Biochemist: The target is a 4'-phosphopantetheinyl transferase superfamily protein from Brotocaccenecus cirricatena.

Target sequence: MASDCYFNISHSHGLVACAVSDVPVGIDVEKIRPVPPRLMGILSPQERESVRCDADFFRLWTLKEALIKCRGGVLGQIRHVHFDLSGSSIICSVPGYSFSLLPAPAGYAAALCWENIEEATESEEQNEHF

Starting nanobody: QVQLVETGGGLVQAGGSLRLSCAASGSTSSIKAMGWFRQAPGKEREFVATISLDLGVAYYADSVKGRFTISRDNGKNMVYLQMHSLKPEDTAIYYCAALDELVSIDPEDYDYWGQGTQVTVSS

Co-folded model of the target and the binder:
């Protein structure tokens, strides 16, 4: 079953979320709750300015976690990842990935990340000699 | 204007498996999520699983984690509930439901309902 596809699972407070894809994928779901002060440090100054409520923080948090899971857990890059949610689309400082803020049950935030096929395909094709 | 038809219920021994299917017909273009709820005798209808039809993202109740899998077909008019490691506590009428807006775990938010299919798990 899993050998032909990618999947990722997240759990928070009695709810389980699962994504299945033909490309690398990450998902994160979080119950919206009071933000522990120590976690504000994972946000850039611009991201912190955009947080007006707990839901705003968890939207950013789930996006960062989804990216980490999609890449396979490269944690050292989390503090250099920035998201801009002010427009109609999600803008991320890390190239090569696409994101969605998911429709989620009331009281939860959820985000999805998947790897862009075009960049991976171009890199692999450039190595062939003809 | 949406009709939902469940199939696949039946009697199974504890530890066994069943696969439920739900077919949606009619004016289905507005449906954004489909899911499964269940109701045991004397209990309230409870959330089991739901899936976003556009994205394929699934949500599950903690009680079925690792045992049940919801999926959809490419046409997005069919959803399935694969049930493994069934327990007597899973005995219930299983209802398919559909929602034209945000995913929800609250049955009162769902717009369309099937007639239900009985699942009975014997010890």
């Amino acid at each position: 079953m899993a050998s032909d596809c990618y999947f990722n699972i997240s759990h928070s407070h009695g709810l389980v979320a699962c994504a299945v894809s033909d490309v690398p994928v990450g998902i994160d779901v979080e119950k919206i709750r009071p933000v522990p002060p120590r976690l504000m440090g994972i946000l850039s100054p611009q991201e912190r300015e955009s947080v007006r409520c707990d839901a705003d923080f968890f939207r950013l948090w789930t996006l960062k976690e989804a990216l980490i899971k999609c890449r396979g857990g490269v944690l050292g890059q989390i503090r250099h990842v920035h998201f801009d949610l002010s427009g109609s689309s999600i803008i991320c400082s890390v190239p090569g990935y696409s994101f969605s803020l998911l429709p989620a049950p009331a009281g939860y935030a959820a985000a999805l990340c998947w790897e862009n096929i075009e960049e991976a395909t171009e890199s692999e094709e450039q190595n062939e000699h003809f | 204007q949406v009709q939902l038809v469940e199939t696949g219920g039946g009697l199974v021994q504890a530890g066994g498996s069943l696969r439920l299917s739900c077919a949606a017909s009619g004016s289905t273009s507005s449906i954004k999520a489909m899911g499964w709820f269940r109701q045991a005798p004397g209990k309230e209808r409870e959330f089991v699983a739901t899936i976003s039809l556009d994205l394929g993202v699934a949500y599950y109740a903690d009680s079925v984690k690792g045992r049940f899998t919801i999926s959809r077909d490419n046409g997005k008019n069919m959803v399935y509930l694969q049930m493994h490691s069934l327990k007597p506590e899973d005995t219930a009428i299983y209802y398919c439901a559909a929602l034209d807006e945000l995913v929800s775990i609250d049955p009162e938010d769902y717009d369309y309902w099937g007639q239900g299919t009985q699942v009975t798990v014997s010890s």

Structural biologist: Every structure and effect described here comes from computation, with nothing measured.

Biochemist: Numbering each chain straight through from its first residue, is there any binding benefit from Y59F?

Structural biologist: None, it's a predicted liability. The binder's Tyr59, in CDR2, lies against the target's Leu15, Ala17, Ala104 and Pro105 and hydrogen bonds to the backbone of target Pro103. Phenylalanine keeps the ring but lacks the hydroxyl, and the variant has no reliable bound pose. That suggests the hydrogen bond helps fix the ring in place.

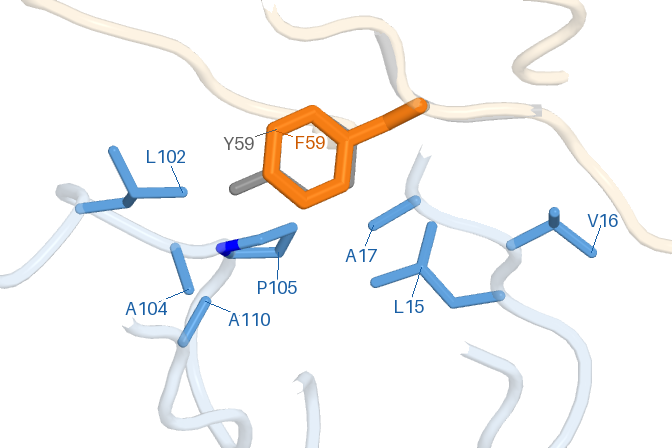
Y59F beside target Leu15, Ala17, Ala104 and Pro105, with the old side chain gray, the new one orange and target residues blue. These views use one predicted model apiece and draw its polar contacts as dashes; the text goes by what most predictions agree on, which may be fewer bonds.

Biochemist: Is the V103S variant expected to keep, gain or lose binding?

Structural biologist: It's likely to lose binding. The binder's Val103, in CDR3, rests on Pro103 and Ala104 of a target loop. With serine, the complex can't be modelled confidently. A small polar side chain is probably a poor match for that nonpolar surface.

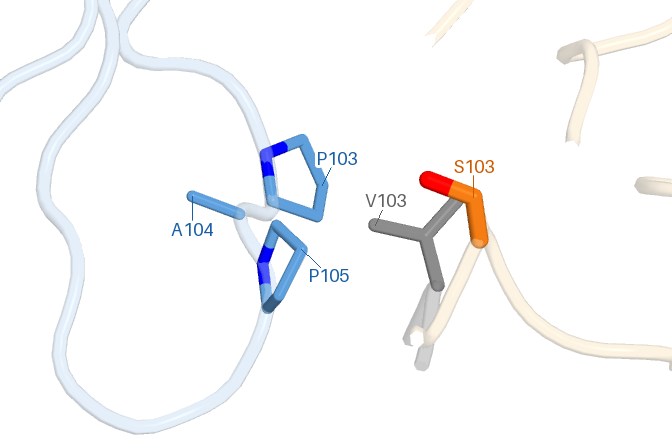
V103S with target Pro103, Ala104 and Pro105.

Biochemist: Up, down or flat: binding after V103F?

Structural biologist: Down, by prediction. Phenylalanine is nonpolar like valine, yet the contacts with target Pro103 and Ala104 give way to an uncertain pose. I infer that size and shape matter here too.

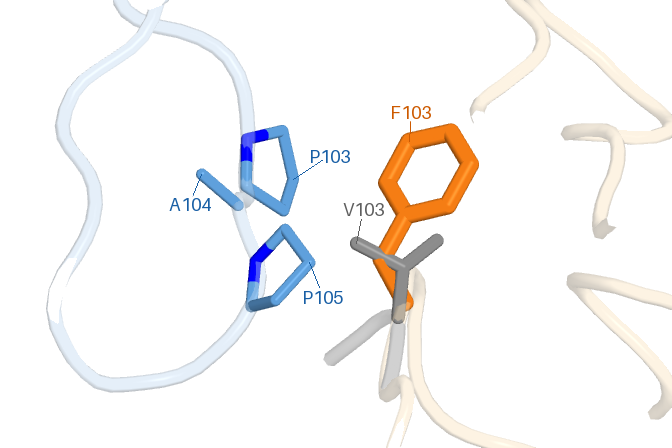
V103F beside target Pro103, Ala104 and Pro105.

Biochemist: Does L102F bring any benefit?

Structural biologist: No, it's a computed setback. The binder's Leu102, in CDR3, leans on target Pro103. Aromatic rings often stack well on proline, but this variant yields no dependable pose, so the extra bulk may be hard to accommodate.

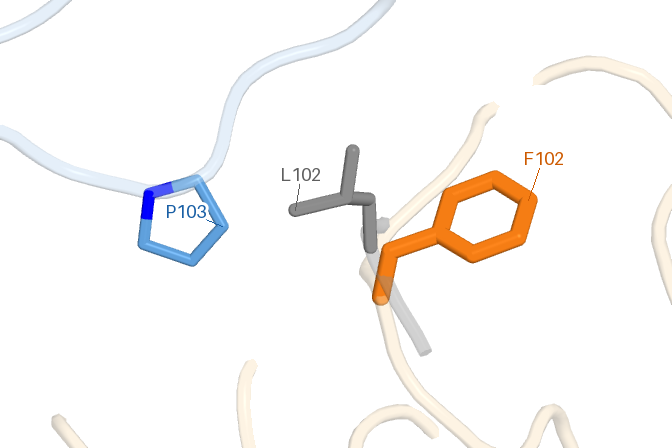
L102F laid onto the earlier design's pose, near target Pro103.

Biochemist: Should Y59I keep, gain or lose binding?

Structural biologist: Lose it, according to the prediction, and its placement on the target is uncertain. Isoleucine is hydrophobic, but it presumably can't span the patch from target Leu15 to Pro105 as tyrosine does, and its side chain can't hydrogen bond to the Pro103 backbone.

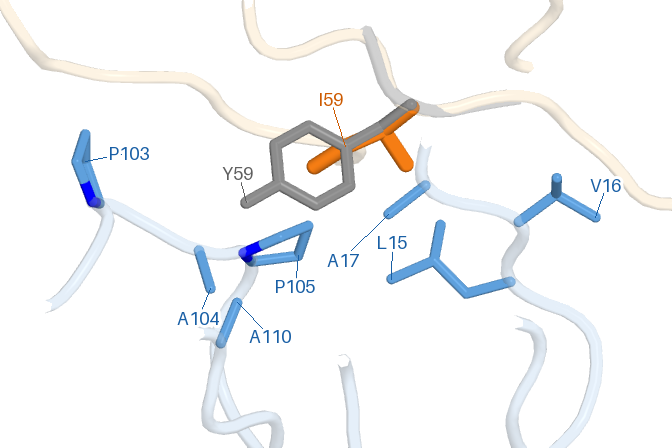
Y59I overlaid on the earlier pose, with target Leu15, Ala17, Pro103 and Pro105.

Biochemist: Is binding up, down or flat after L55I?

Structural biologist: Predicted to go up. The binder's Leu55, in CDR2, only grazes the target's Leu102 and Pro103, whereas Ile55 settles against Pro103. The two side chains are the same size, so branching nearer the backbone probably puts nonpolar surface where the proline can meet it. This variant becomes the running best.

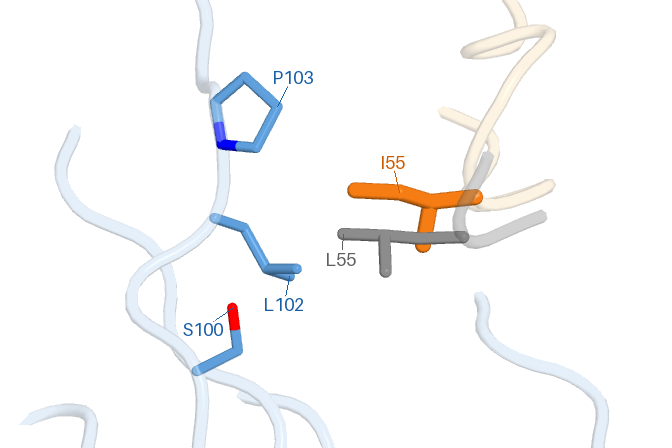
L55I with target Ser100, Leu102 and Pro103.

Biochemist: With Ile55 carried forward, any benefit from A58W?

Structural biologist: None, the modelled binding weakens. The binder's Ala58, in CDR2, makes a backbone-to-backbone hydrogen bond with Cys18 in a target strand. Tryptophan could make the same bond in principle, but no convincing pose emerges. Its large ring may keep the two backbones from approaching.

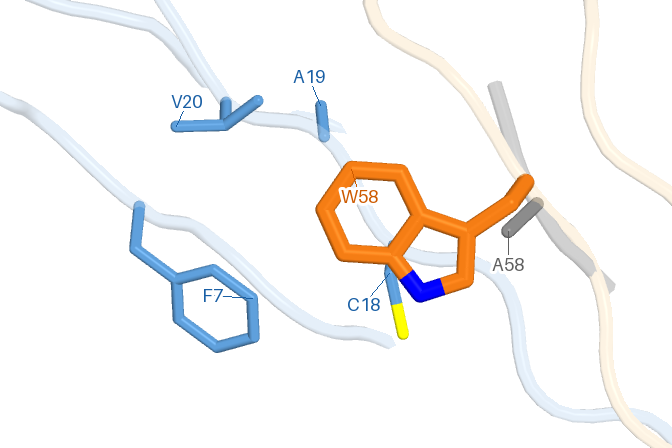
A58W near target Phe7, Cys18, Ala19 and Val20.

Biochemist: What's expected of V103M: binding kept, gained or lost?

Structural biologist: Lost, by a large predicted margin. Valine's contacts with target Pro103 and Ala104 have no trustworthy replacement, since the pose is unresolved. Methionine is long and flexible. Taken with serine and phenylalanine, it suggests this spot prefers a compact, branched, nonpolar side chain.

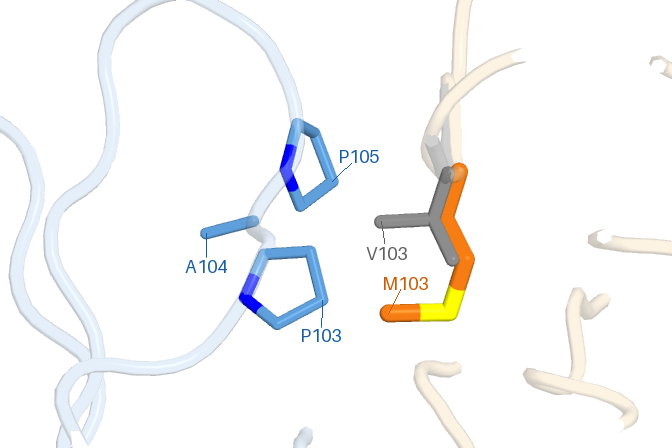
V103M laid onto the earlier pose, beside target Pro103, Ala104 and Pro105.

Biochemist: Up, down or flat after Y59P?

Structural biologist: Far down in the prediction, with no reliable pose. In the running best, Tyr59 touches target Leu15, Ala17 and Pro105 and bonds to the Pro103 backbone. Proline offers neither that reach nor the hydroxyl. It may also distort the binder's backbone between Ala58 and Tyr60, both of which pair with the target strand.

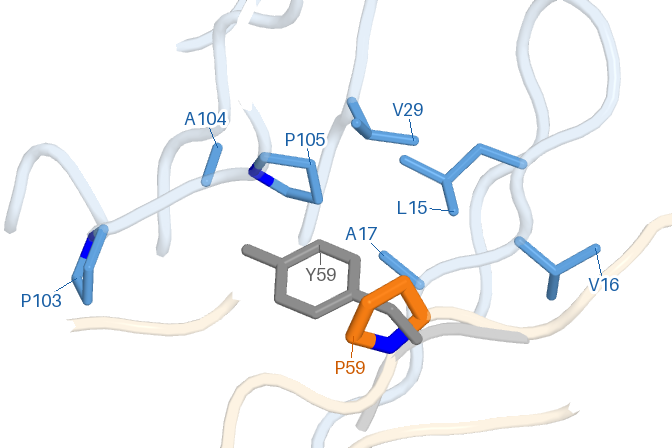
Y59P overlaid on the earlier pose, with target Leu15, Val16, Ala17 and Pro103.

Biochemist: Does binding benefit from I105L?

Structural biologist: No, it's predicted to suffer. The binder's Ile105, in CDR3, sits against target Pro105. Leucine keeps that contact and also reaches target Leu15, so the contacts don't explain the decline. Touching more of the target needn't mean a better fit.

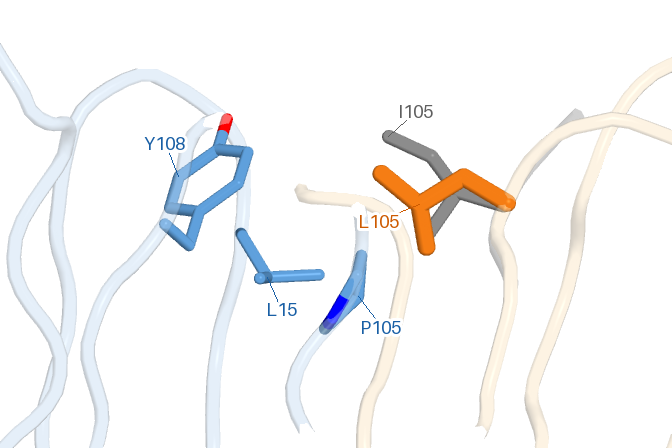
I105L with target Leu15, Pro105 and Tyr108.

Biochemist: Is Y59V likely to keep, gain or lose binding?

Structural biologist: It's expected to lose a great deal, and the binder can't be placed with confidence. Valine is probably too short to cover target Leu15, Ala17 and Pro105, and it has nothing to replace tyrosine's hydrogen bond to Pro103.

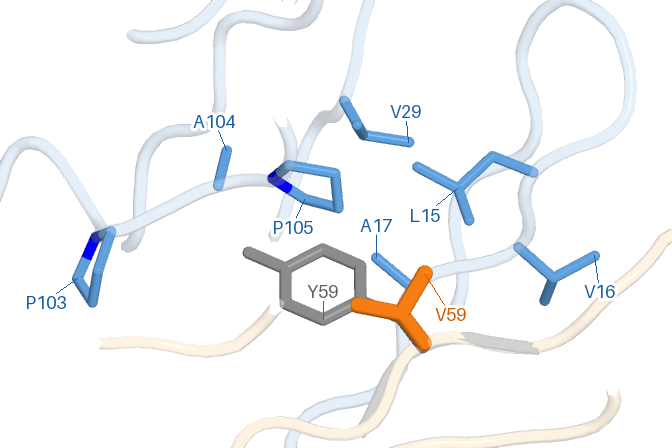
Y59V laid onto the earlier pose, near target Leu15, Ala17, Pro103 and Pro105.

Biochemist: Binding after S52L: up, down or flat?

Structural biologist: Sharply up, as computed. The binder's Ser52, in CDR2, has no consistent contact with the target, while Leu52 presses against target Pro103. Meanwhile the binder's Ile55 and Leu102 both stop packing on that proline. My reading is that one well-placed hydrophobic side chain covers the ring better than those two did. This is the new running best.

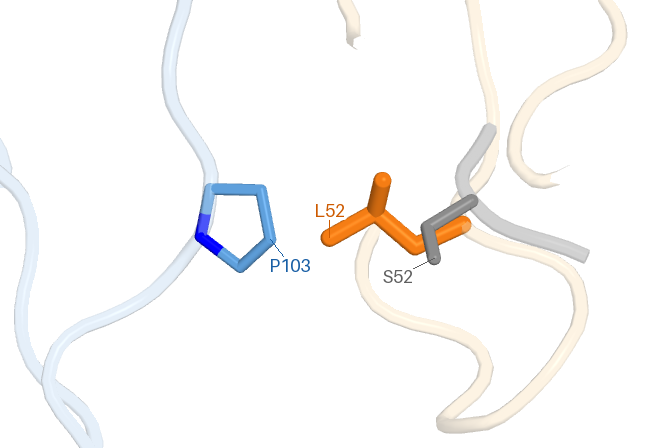
S52L beside target Pro103.

Biochemist: On top of Leu52 and Ile55, any benefit from V57M?

Structural biologist: None, it's a large predicted liability. The binder's Val57, in CDR2, nestles against the target's Ile27 and Leu102. Methionine keeps Ile27 and picks up Ala19, but lets go of target Leu102. The longer chain seems to shift toward the strands at the expense of the loop, which short, branched valine holds as well.

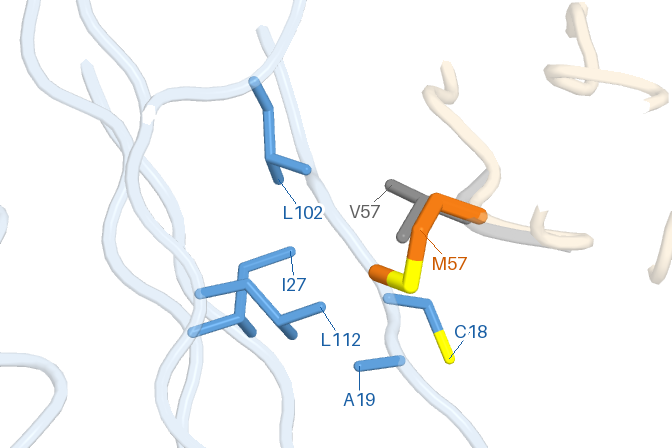
V57M among target Ala19, Ile27, Leu102 and Leu112.

Biochemist: Would Y59W be expected to keep, gain or lose binding?

Structural biologist: To lose it heavily, in the prediction. Tryptophan retains tyrosine's contacts with target Leu15, Ala17, Ala104 and Pro105 and adds Val29 and Ala110, but the hydrogen bond to the Pro103 backbone is gone. Every replacement so far gives up that bond, so I infer that extra hydrophobic contact can't make up for it.

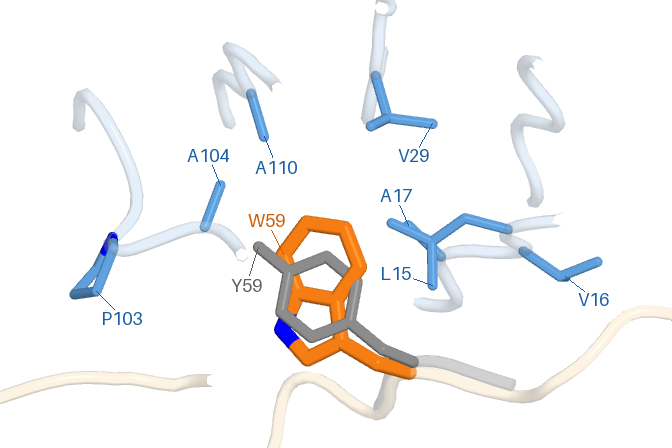
Y59W with target Leu15, Ala17, Val29, Pro103, Ala104 and Ala110.

Biochemist: Up, down or flat for I105T?

Structural biologist: Down, in the modelled complex. Threonine still touches target Pro105, so the contacts alone don't account for it. It keeps isoleucine's branching but is smaller and more polar, while leucine keeps the size but alters the shape. Perhaps the position needs both isoleucine's shape and its nonpolar bulk.

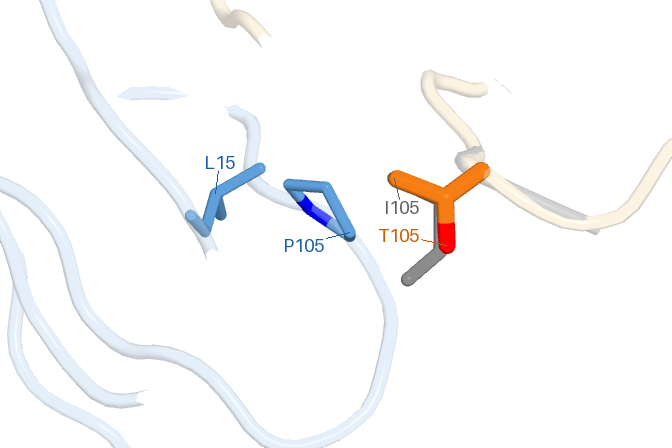
I105T near target Leu15 and Pro105.

Biochemist: Any benefit from Y59V now that Leu52 is present?

Structural biologist: None, predicted binding again falls steeply and the pose is uncertain. Here Tyr59 contacts target Leu15, Ala17, Ala104 and Pro105 and still bonds to Pro103. Leucine's packing on that proline apparently can't stand in for the tyrosine.

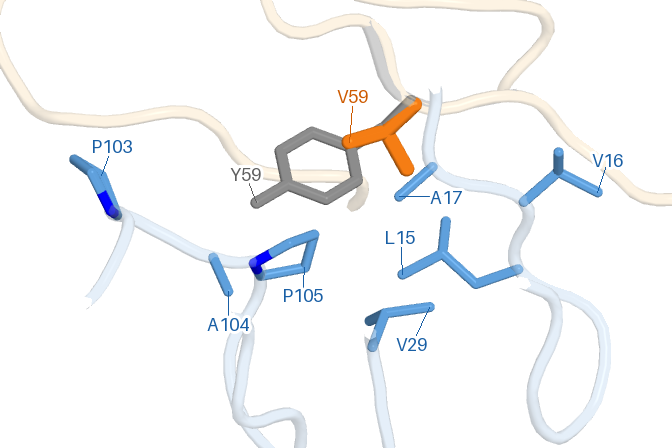
Y59V overlaid on the earlier pose, with target Leu15, Ala17, Pro103, Ala104 and Pro105.

Biochemist: Is L102G expected to keep, gain or lose binding?

Structural biologist: It's likely to gain binding. Since Leu52 arrived, the binder's Leu102 has had no lasting target contact, and Gly102 only brushes target Pro103, so new packing doesn't explain the gain. Dropping an idle side chain may relieve crowding or let CDR3 relax, which would fit the earlier decline with bulkier phenylalanine. The swap is kept.

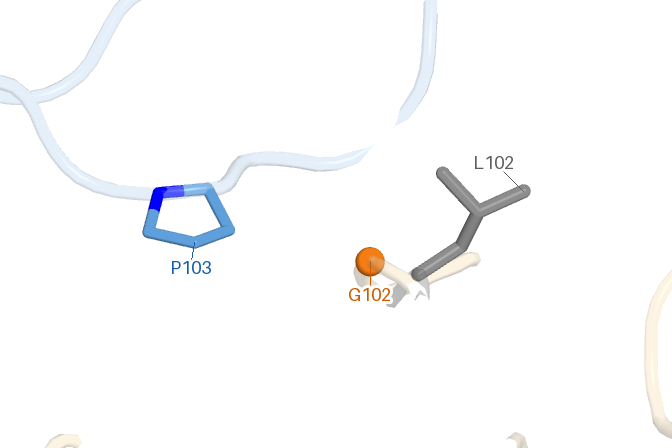
L102G beside target Pro103.

Biochemist: Which design comes out best overall?

Structural biologist: The one carrying S52L+L55I+L102G. Its predicted binding is far better than the starting design's, and its interface is modelled with confidence.

Final sequence: QVQLVETGGGLVQAGGSLRLSCAASGSTSSIKAMGWFRQAPGKEREFVATILLDIGVAYYADSVKGRFTISRDNGKNMVYLQMHSLKPEDTAIYYCAALDEGVSIDPEDYDYWGQGTQVTVSS

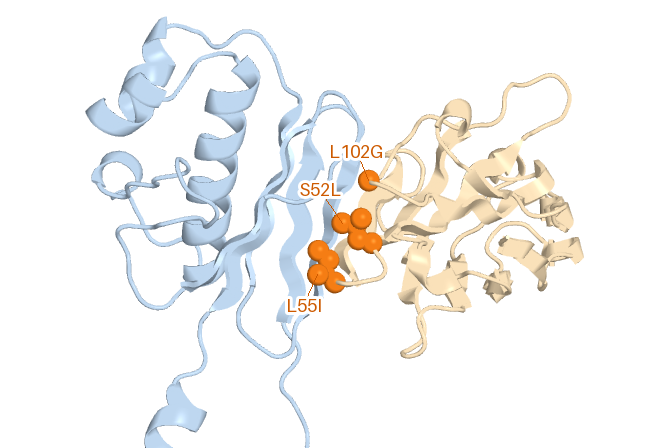
The whole final complex, with the target pale blue, the binder pale orange and the side chains that differ from the start as orange spheres.

Biochemist: So what does this target want from a binder?

Structural biologist: The predictions favor backbone pairing along one target strand, together with close nonpolar packing on the loop from target Leu102 to Pro105. The binder's Ala58, Tyr60 and Asp62 pair with the backbones of target Cys18, Val16 and Gly14. Asp62 also hydrogen bonds to target His11, and the binder's Tyr60 and Lys65 lie against Val16, though those framework positions go untested.

Between strand and loop, the predictions favor tyrosine at binder position 59, apparently for both its ring and its hydroxyl, and valine at 57, which ends up against target Ile27, Leu102 and Leu112. Along the loop, they favor the binder's Leu52 on Pro103, its Val103 across Pro103, Ala104 and Pro105, and its Ile105 on Pro105. Glycine suits binder position 102 once Leu52 is present. Isoleucine helps at 55, although its direct packing doesn't persist.

They argue against replacing the binder's Tyr59, adding bulk at 57, 58, 102 or 103, putting small polar residues at 103 or 105, and trading Ile105 for leucine. In these models, a side chain that fits closely counts for more than one that reaches additional target residues.